Biochemist: The target is a predicted Fe-Mo cluster-binding protein of the NifX family, from Eubacteriales.

Target sequence: MDKTLVAVASSDGIVVNNHFGKASKFYIYSIDDDDVSFKEIRNLTPVCEAGNHDEEKLESNLKALSDCEYLLVSKIGFGAQSKAEAFGIEAFEIPGIIEDSIEQMIKYIKIKELFK

Starting minibinder: MSIRERLQRAIDIILAVWKRSQRYAKTPEGRREMNRLLNEAHDLLMAAKAGEAPVSLRKLRRLKRRMRRALRRLKREAAEAAAQ

Modelled complex:
Amino acid sequence: MDKTLVAVASSDGIVVNNHFGKASKFYIYSIDDDDVSFKEIRNLTPVCEAGNHDEEKLESNLKALSDCEYLLVSKIGFGAQSKAEAFGIEAFEIPGIIEDSIEQMIKYIKIKELFK
Amino acid sequence: MSIRERLQRAIDIILAVWKRSQRYAKTPEGRREMNRLLNEAHDLLMAAKAGEAPVSLRKLRRLKRRMRRALRRLKREAAEAAAQ
């Protein structure tokens, strides 16, 4: 697995604890095989709103994360997850300590890439 | 269907089941069970890739069945929690 970026929805930089639609802070990590390193924090306006224009906010936030191949959150709705796939982003619902959640995601990815 | 195609299908199902289970898991214990099963699949497949053991379709299909059973349990538990 070559260099790739994962965006992590976290309020504190310690745990994966935000629903995608309510998240404003995304910690960006670079993954190079088993090497994981923090890159930056991106601050976005939360998607969750009472209006029909949530889809425009959703698209804007996904564009801002579109250099990330993976998205790590505690929850994401089916619609938002489907839209993320259109932007080339695969979302994972893996709450827990960020480092542990990334390790679990890497095992999934290694299995998926085994026979490519 | 070839052996390689059977392996790929079992892998795809294992990955899909694991990913879907994360939506239904309501407790850390249920999540840890599904993660443990994925880790078993990972270790089995990585050992085979490294040439340390032959690939066992039988073991992989048994693991797939265990994961499907666990997913059904998680779905039932989630439905029961929603009804309370």
């Amino acid at each position: 697995m070559d260099k790739t970026l994962v965006a992590v929805a976290s309020s504190d930089g310690i745990v994966v604890n935000n629903h995608f639609g309510k998240a404003s802070k995304f910690y960006i990590y670079s993954i190079d095989d088993d090497d994981v390193s923090f890159k930056e924090i991106r601050n976005l306006t939360p998607v969750c709103e009472a209006g029909n224009h949530d889809e425009e906010k959703l698209e804007s936030n996904l564009k801002a994360l579109s250099d990330c191949e993976y998205l790590l959150v505690s929850k994401i709705g089916f619609g938002a997850q489907s839209k993320a796939e259109a932007f080339g982003i695969e979302a994972f619902e893996i709450p827990g300590i960020i480092e542990d959640s990334i390790e679990q995601m890497i095992k999934y990815i290694k299995i998926k890439e085994l026979f490519k | 269907m070839s052996i390689r195609e059977r392996l790929q299908r079992a892998i795809d199902i294992i990955l899909a089941v694991w990913k879907r289970s994360q939506r239904y898991a309501k407790t850390p214990e249920g999540r840890r069970e599904m993660n443990r099963l994925l880790n078993e699949a990972h270790d089995l497949l990585m050992a085979a890739k490294a040439g340390e053991a032959p690939v066992s379709l039988r073991k992989l299909r048994r693991l797939k069945r265990r994961m499907r059973r666990a997913l059904r349990r998680l779905k039932r538990e989630a439905a029961e929690a929603a009804a309370q």

Structural biologist: Every structure here, and every gain, loss or tie, is a computational estimate rather than a measurement.

Biochemist: In the first trial, is N35D/A41K/M46L in the binder likely to harm binding?

Structural biologist: Yes, it is predicted to be very harmful, so the start remains the working design. On the binder's second helix, N35 rests against target Q104, A41 grazes target I111, and M46 lies on target K110 and L114. The variant has no reliable placement on the target. A lysine may fit poorly beside hydrophobic I111, but any of the changes could be responsible.

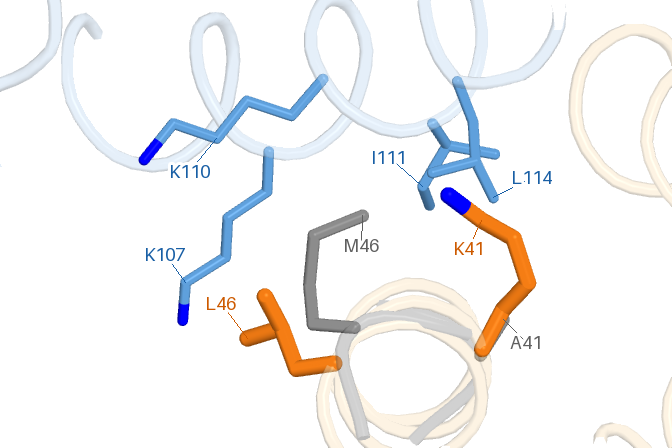
M46L and A41K laid onto the earlier pose near target K107, K110, I111 and L114, with old side chains gray, new ones orange and target residues blue. In every panel, a dashed line is a polar contact in that particular model; the discussion ignores those that don't recur across predictions.

Biochemist: Does L15I/N39S weaken or strengthen the predicted association?

Structural biologist: It weakens it in the model and is dropped. On the first helix, isoleucine meets the same target residues as L15: Y108, I111 and K112. Serine at binder position 39 keeps a hydrogen bond to target K107, but loses the packing there and the bond to target Q104, perhaps through shorter reach.

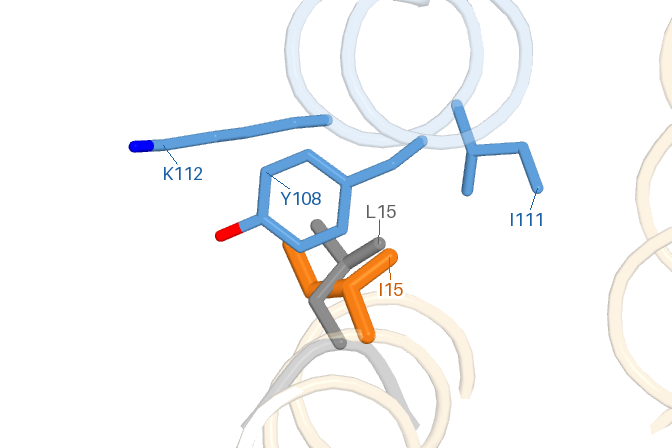
L15I beside target Y108, I111 and K112.

Biochemist: Can you tell me whether R4F/L15M/L38Y damages the interface?

Structural biologist: Yes, predicted binding suffers, and we leave it behind. Binder R4 brushes target F115, while phenylalanine finds no lasting partner. Methionine retains L15's contacts. Binder L38 sits on target Y108 and I111; tyrosine trades I111 for packing and a backbone hydrogen bond at target K107. Binder L45 also leaves target L114, so lost hydrophobic contact may be the cost.

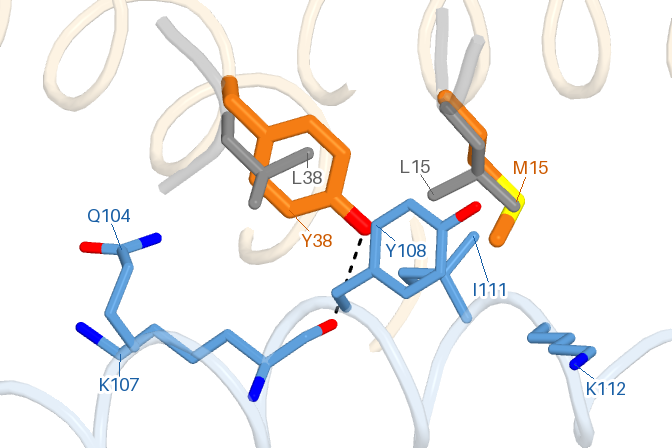
L15M and L38Y among target Q104, K107, Y108, I111 and K112.

Biochemist: Is Q8R/H42F expected to be deleterious to binding?

Structural biologist: No, it is predicted to be advantageous, and becomes the working design. Binder Q8 only skims target F115, whereas arginine also brushes K112, L114 and K116. Phenylalanine keeps H42's contacts with target K107 and I111 and adds K110. A nonpolar ring plausibly suits those lysines' hydrocarbon stems, though the credit belongs to the pair.

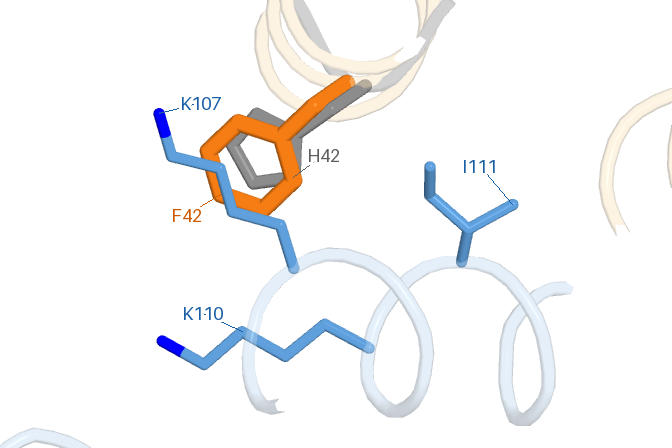
H42F against target K107, K110 and I111.

Biochemist: Would L15F/F42W/K49R hurt how the binder sticks?

Structural biologist: Yes, it is predicted to hurt badly, so we discard it. All these side chains grow, and all face the target's helix running from Q104 to L114, where binder K49 touches the far end. Crowding is possible, but there is no trustworthy complex to check.

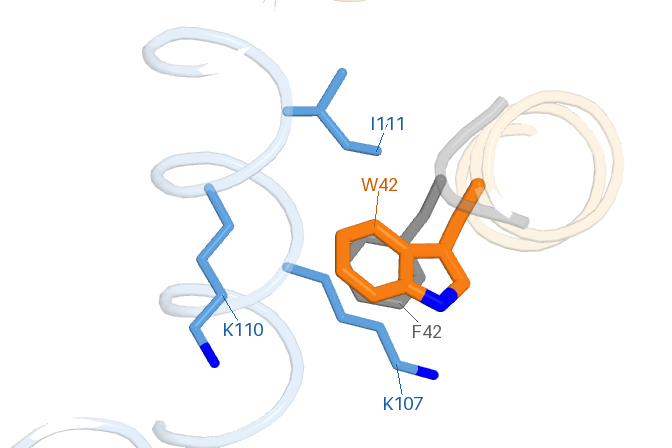
F42W with target K107, K110 and I111.

Biochemist: Is R23E/R31E likely to be harmful?

Structural biologist: Yes, the predicted loss is large, and the working design stands. Binder R23 forms a salt bridge with target E93, hydrogen-bonds to target Q81 and the I76 backbone, and lies against F78. Glutamate gives all that up and probably repels E93. At binder position 31, packing on target P95 fades to a light touch.

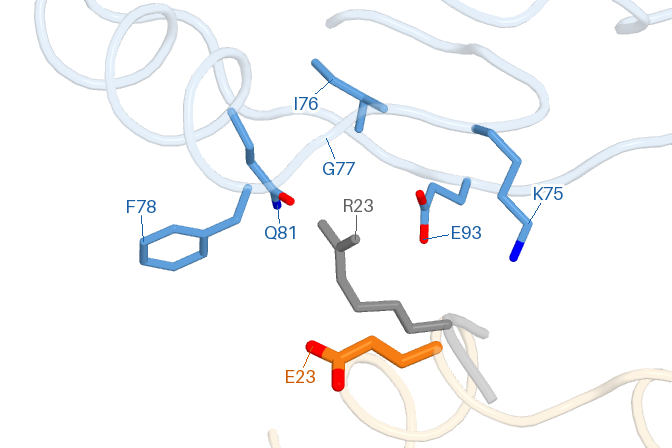
R23E near target K75, I76, G77, F78, Q81 and E93.

Biochemist: Does R4V/R31A/L38Q weaken or strengthen the association?

Structural biologist: The prediction is weaker binding, so it isn't kept. Valine loses R4's faint contact with target F115, and alanine loses R31's hold on target P95. Glutamine only skims target Y108 and I111, where L38 nestles, suggesting that a polar amide is a poor substitute there.

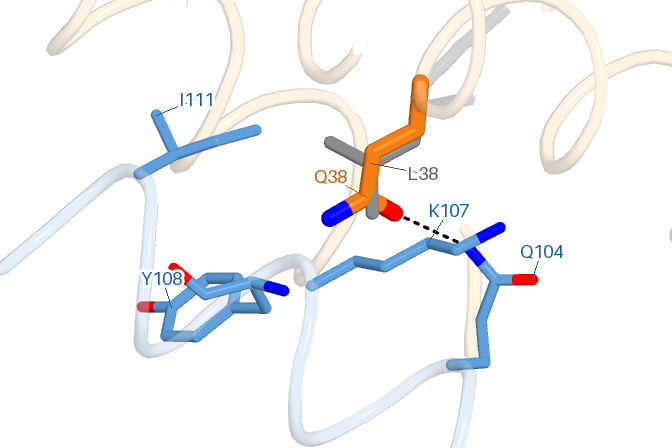
L38Q beside target Q104, K107, Y108 and I111.

Biochemist: Does I11G/L15T damage the interface?

Structural biologist: No, predicted binding benefits, and this is now the working design. Glycine gives up I11's packing on target F115, while threonine retains target Y108, I111 and K112. Binder L45 loses target I111 and L114, but binder R4 and K49 gain hydrogen bonds to the backbone of target K116 and L114 respectively, and K49 reaches F115. Smaller side chains may let the target's tail settle differently.

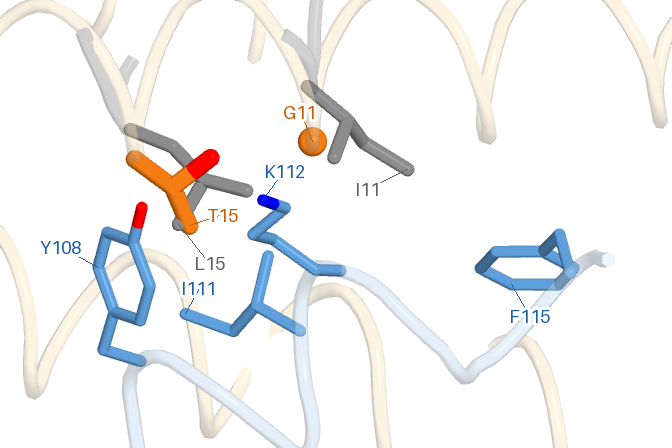
L15T and I11G with target Y108, I111, K112 and F115.

Biochemist: Is R8F/K26D deleterious?

Structural biologist: Yes, it is computed to be, and we set it aside. In the binder's loop, aspartate turns K26's like-charge encounter with target K75 into a salt bridge, which looks favorable. However, R8 by now rests on target F115, phenylalanine lies on K116 instead, and binder R4 loses its bond to K116. That disturbance may outweigh the bridge.

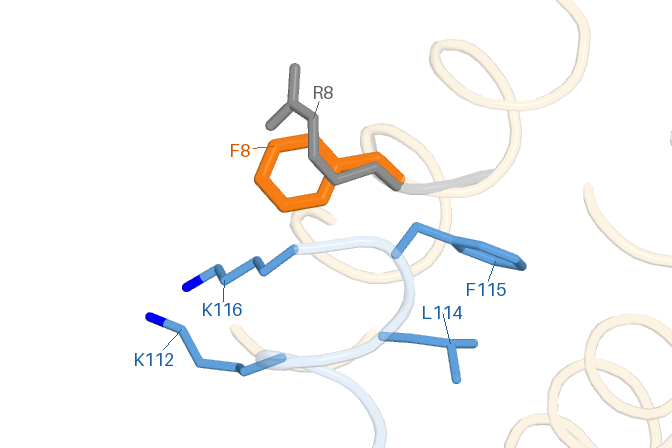
R8F near target K112, L114, F115 and K116.

Biochemist: Would R8F/G11W/K19Y hurt binding?

Structural biologist: Yes, severely in the prediction, so nothing carries forward. Binder K19 makes a salt bridge with target E90, bonds to the A91 backbone and lies along F92 and Y108. Tyrosine cannot supply that charge, and the other changes put rings near the target's tail. With no credible pose, I can't apportion blame.

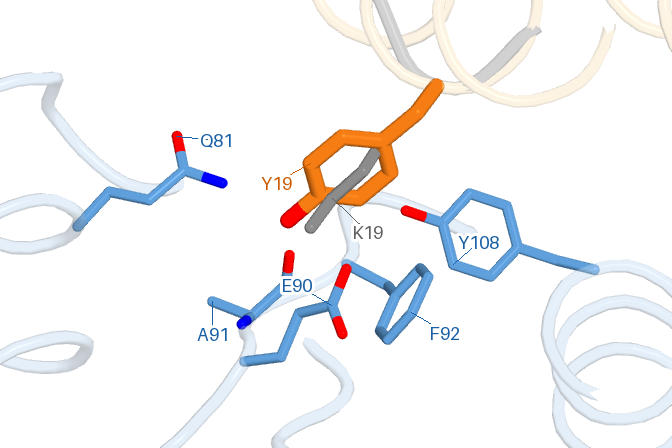
K19Y laid onto the earlier pose near target Q81, E90, A91, F92 and Y108.

Biochemist: Is R8K/F42S likely to harm binding?

Structural biologist: No, it is predicted to be about neutral, and the working design stays. Lysine rests on target F115 as arginine does. Serine keeps target K107 and I111 but loses K110, and binder M46 leaves target L114. Possibly in compensation, binder L45 regains target I111 and binder R31 bonds to the target's E93 backbone. The ring at 42 seems dispensable here.

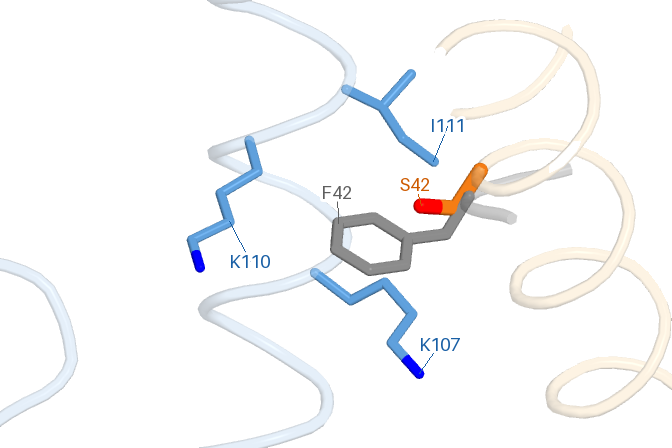
F42S against target K107, K110 and I111.

Biochemist: Does R8F/F42W weaken or strengthen the association?

Structural biologist: It greatly weakens the predicted association and is dropped. Binder position 8 still meets target F115, while tryptophan keeps target K110 and I111 but loses K107. So small a difference in contacts doesn't explain so large a fall.

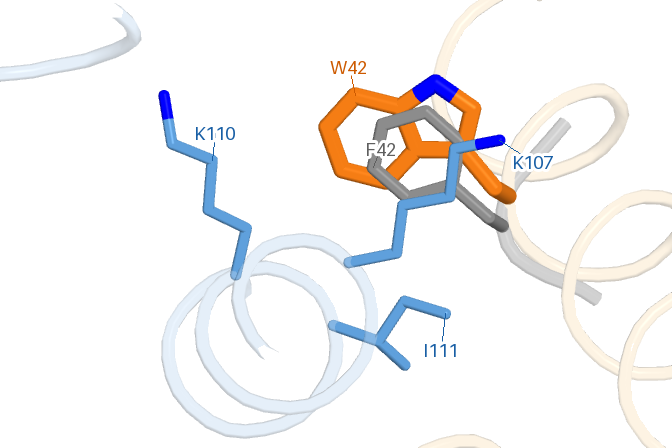
F42W beside target K107, K110 and I111.

Biochemist: Can you say whether R8F/T15S/K49L damages the interface?

Structural biologist: Yes, modelled binding suffers greatly, so we pass on it. The binder shifts position. Its residues 8 and 49 lose their hold on the target's tail, as does R4; leucine's side chain cannot replace K49's hydrogen bond. Serine merely brushes target I111 and L114, so threonine's methyl group may matter.

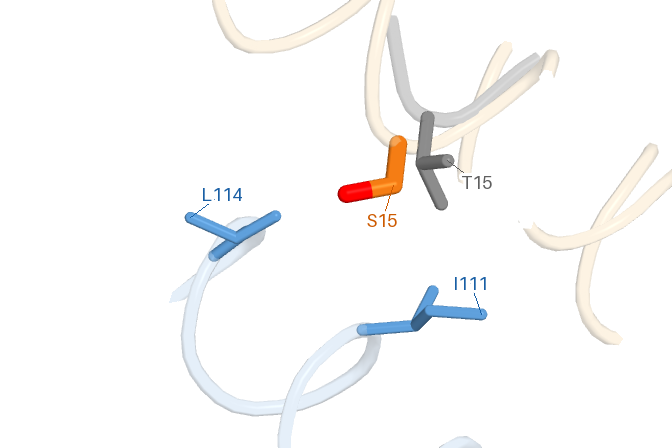
T15S near target I111 and L114, with the old binder laid onto the new pose.

Biochemist: Is W18L/R23N deleterious?

Structural biologist: Yes, strongly so by prediction, and it is discarded. Binder W18 spans target F92, I94, Q104 and Y108, a patch leucine probably cannot cover. Asparagine lacks R23's reach and its charge for target E93. No dependable complex emerges to separate those effects.

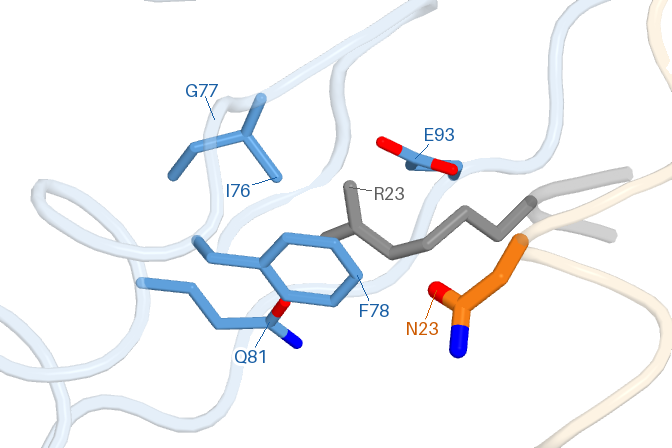
R23N with target I76, G77, F78, Q81 and E93.

Biochemist: Would G11W/R23M hurt binding?

Structural biologist: Yes, it is expected to hurt a great deal, and the working design holds. Methionine is long, but cannot reproduce R23's salt bridge or side-chain hydrogen bonds. Tryptophan may crowd the space between binder G11 and target I111. Both are inferences, since the binder's placement is uncertain.

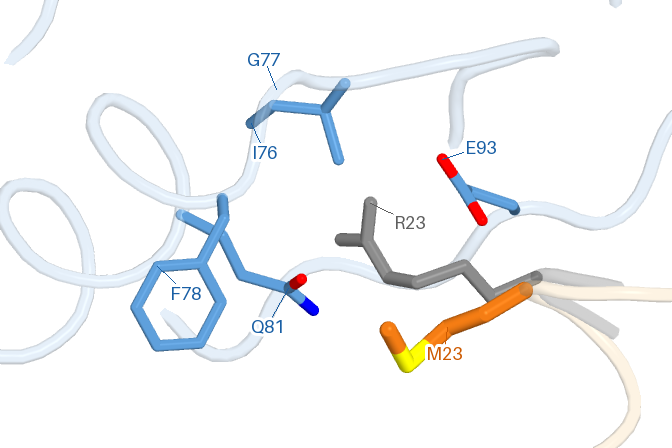
R23M laid onto the earlier pose near target I76, G77, F78, Q81 and E93.

Biochemist: Is R23K/R31L/N39D likely to be harmful?

Structural biologist: No, it is predicted to be beneficial, and becomes the working design. Lysine preserves R23's links to target I76, Q81 and E93 and lies against F78. Leucine keeps target P95. Aspartate retains N39's bond to target Q104 and forms a salt bridge with K107, while binder Q22 gains backbone hydrogen bonds at target K75 and E93. Better charge matching may contribute, though no change is isolated.

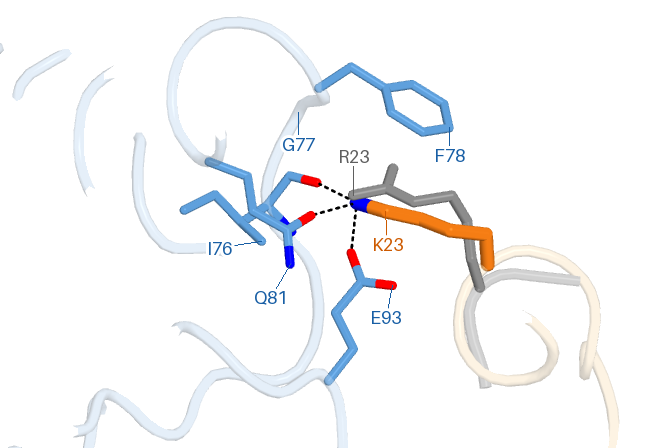
R23K among target I76, G77, F78, Q81 and E93.

Biochemist: Does L7R/N35S/L38F weaken or strengthen the association?

Structural biologist: It weakens it in the model, so we don't keep it. Arginine stays on target F115 like L7, and phenylalanine extends L38's contact from target I111 to K107 and Y108. Binder D12 even gains a salt bridge with target K112. But serine nearly loses target Q104, and binder R4, L31 and L45 lose target K116, P95 and F115 respectively, which may cost more.

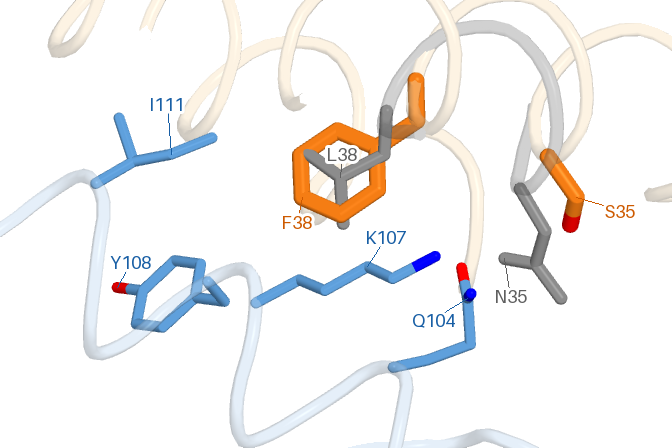
L38F and N35S beside target Q104, K107, Y108 and I111.

Biochemist: Does R8Y/Q22K damage the interface?

Structural biologist: Yes, predicted binding falls sharply, and it is set aside. Binder Q22 lies on target E93 and bonds to its backbone, which lysine may do poorly despite its complementary charge. Tyrosine replaces the arginine on target F115. The variant finds no convincing pose, leaving the cause open.

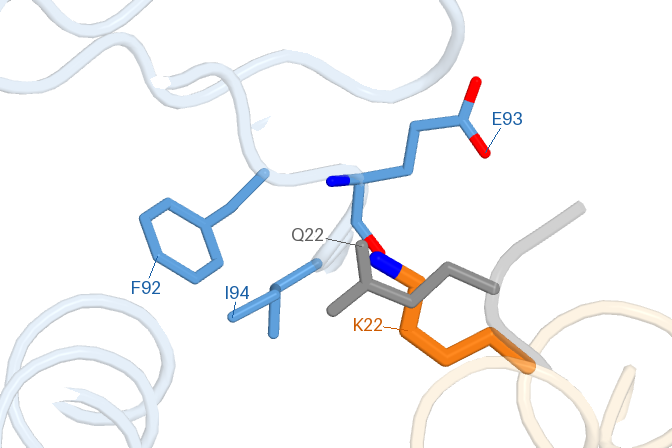
Q22K near target F92, E93 and I94.

Biochemist: Is R8F/F42I deleterious?

Structural biologist: Yes, the predicted penalty is large, and the working design is unchanged. Position 8 keeps target F115, while isoleucine loses target K110. Binder L38 gains target K107, but binder R4 stops packing on target F115, L31 leaves target P95, and Q22 loses its bond to target E93. Since a variant with serine at 42 holds up, R8F is suspect, although it never appears alone.

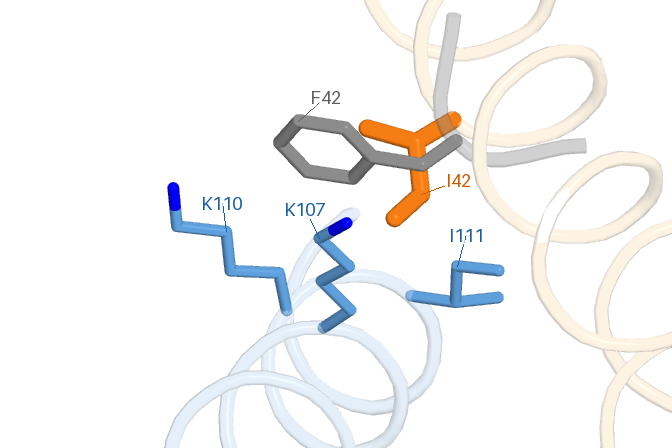
F42I against target K107, K110 and I111.

Biochemist: Which design is best overall?

Structural biologist: The one carrying Q8R/I11G/L15T/R23K/R31L/N39D/H42F, with a confidently modelled interface and far better predicted binding than the start.

Final sequence: MSIRERLRRAGDIITAVWKRSQKYAKTPEGLREMNRLLDEAFDLLMAAKAGEAPVSLRKLRRLKRRMRRALRRLKREAAEAAAQ

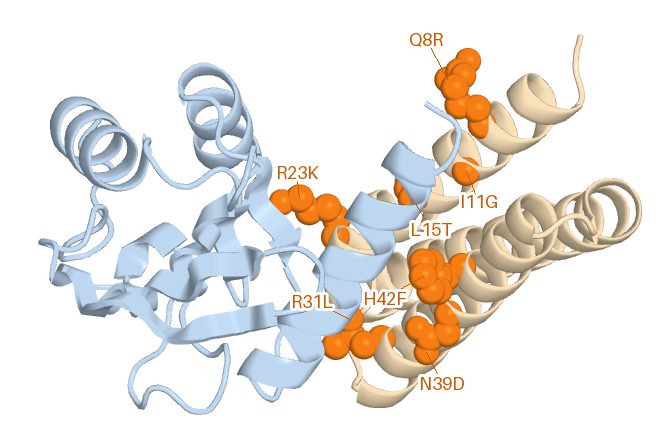
The whole final complex, with the target pale blue, the binder pale orange and side chains that differ from the start as orange spheres.

Biochemist: What does this target want from a binder?

Structural biologist: The predictions favor a hydrophobic center with well-matched polar edges. Binder W18 covers target F92, I94 and Y108, with compact T15, L38 and F42 around target I111, and L31 on target P95. Long, positive side chains at binder 19 and 23 pair with target E90 and E93, helped by Q22, while binder N35 and D39 meet target Q104, and D39 pairs with K107. Binder R4, L7, R8, L45, M46 and K49 hold the target's tail around L114 and F115, with glycine at 11 perhaps leaving room.

The predictions disfavor variants with rings at binder 8 or 38, tryptophan at 11 or 42, or no positive charge at 23. All of these come from combined changes, so they are leads rather than rules for single residues. An added salt bridge alone is no assurance of better predicted binding when contacts elsewhere slip.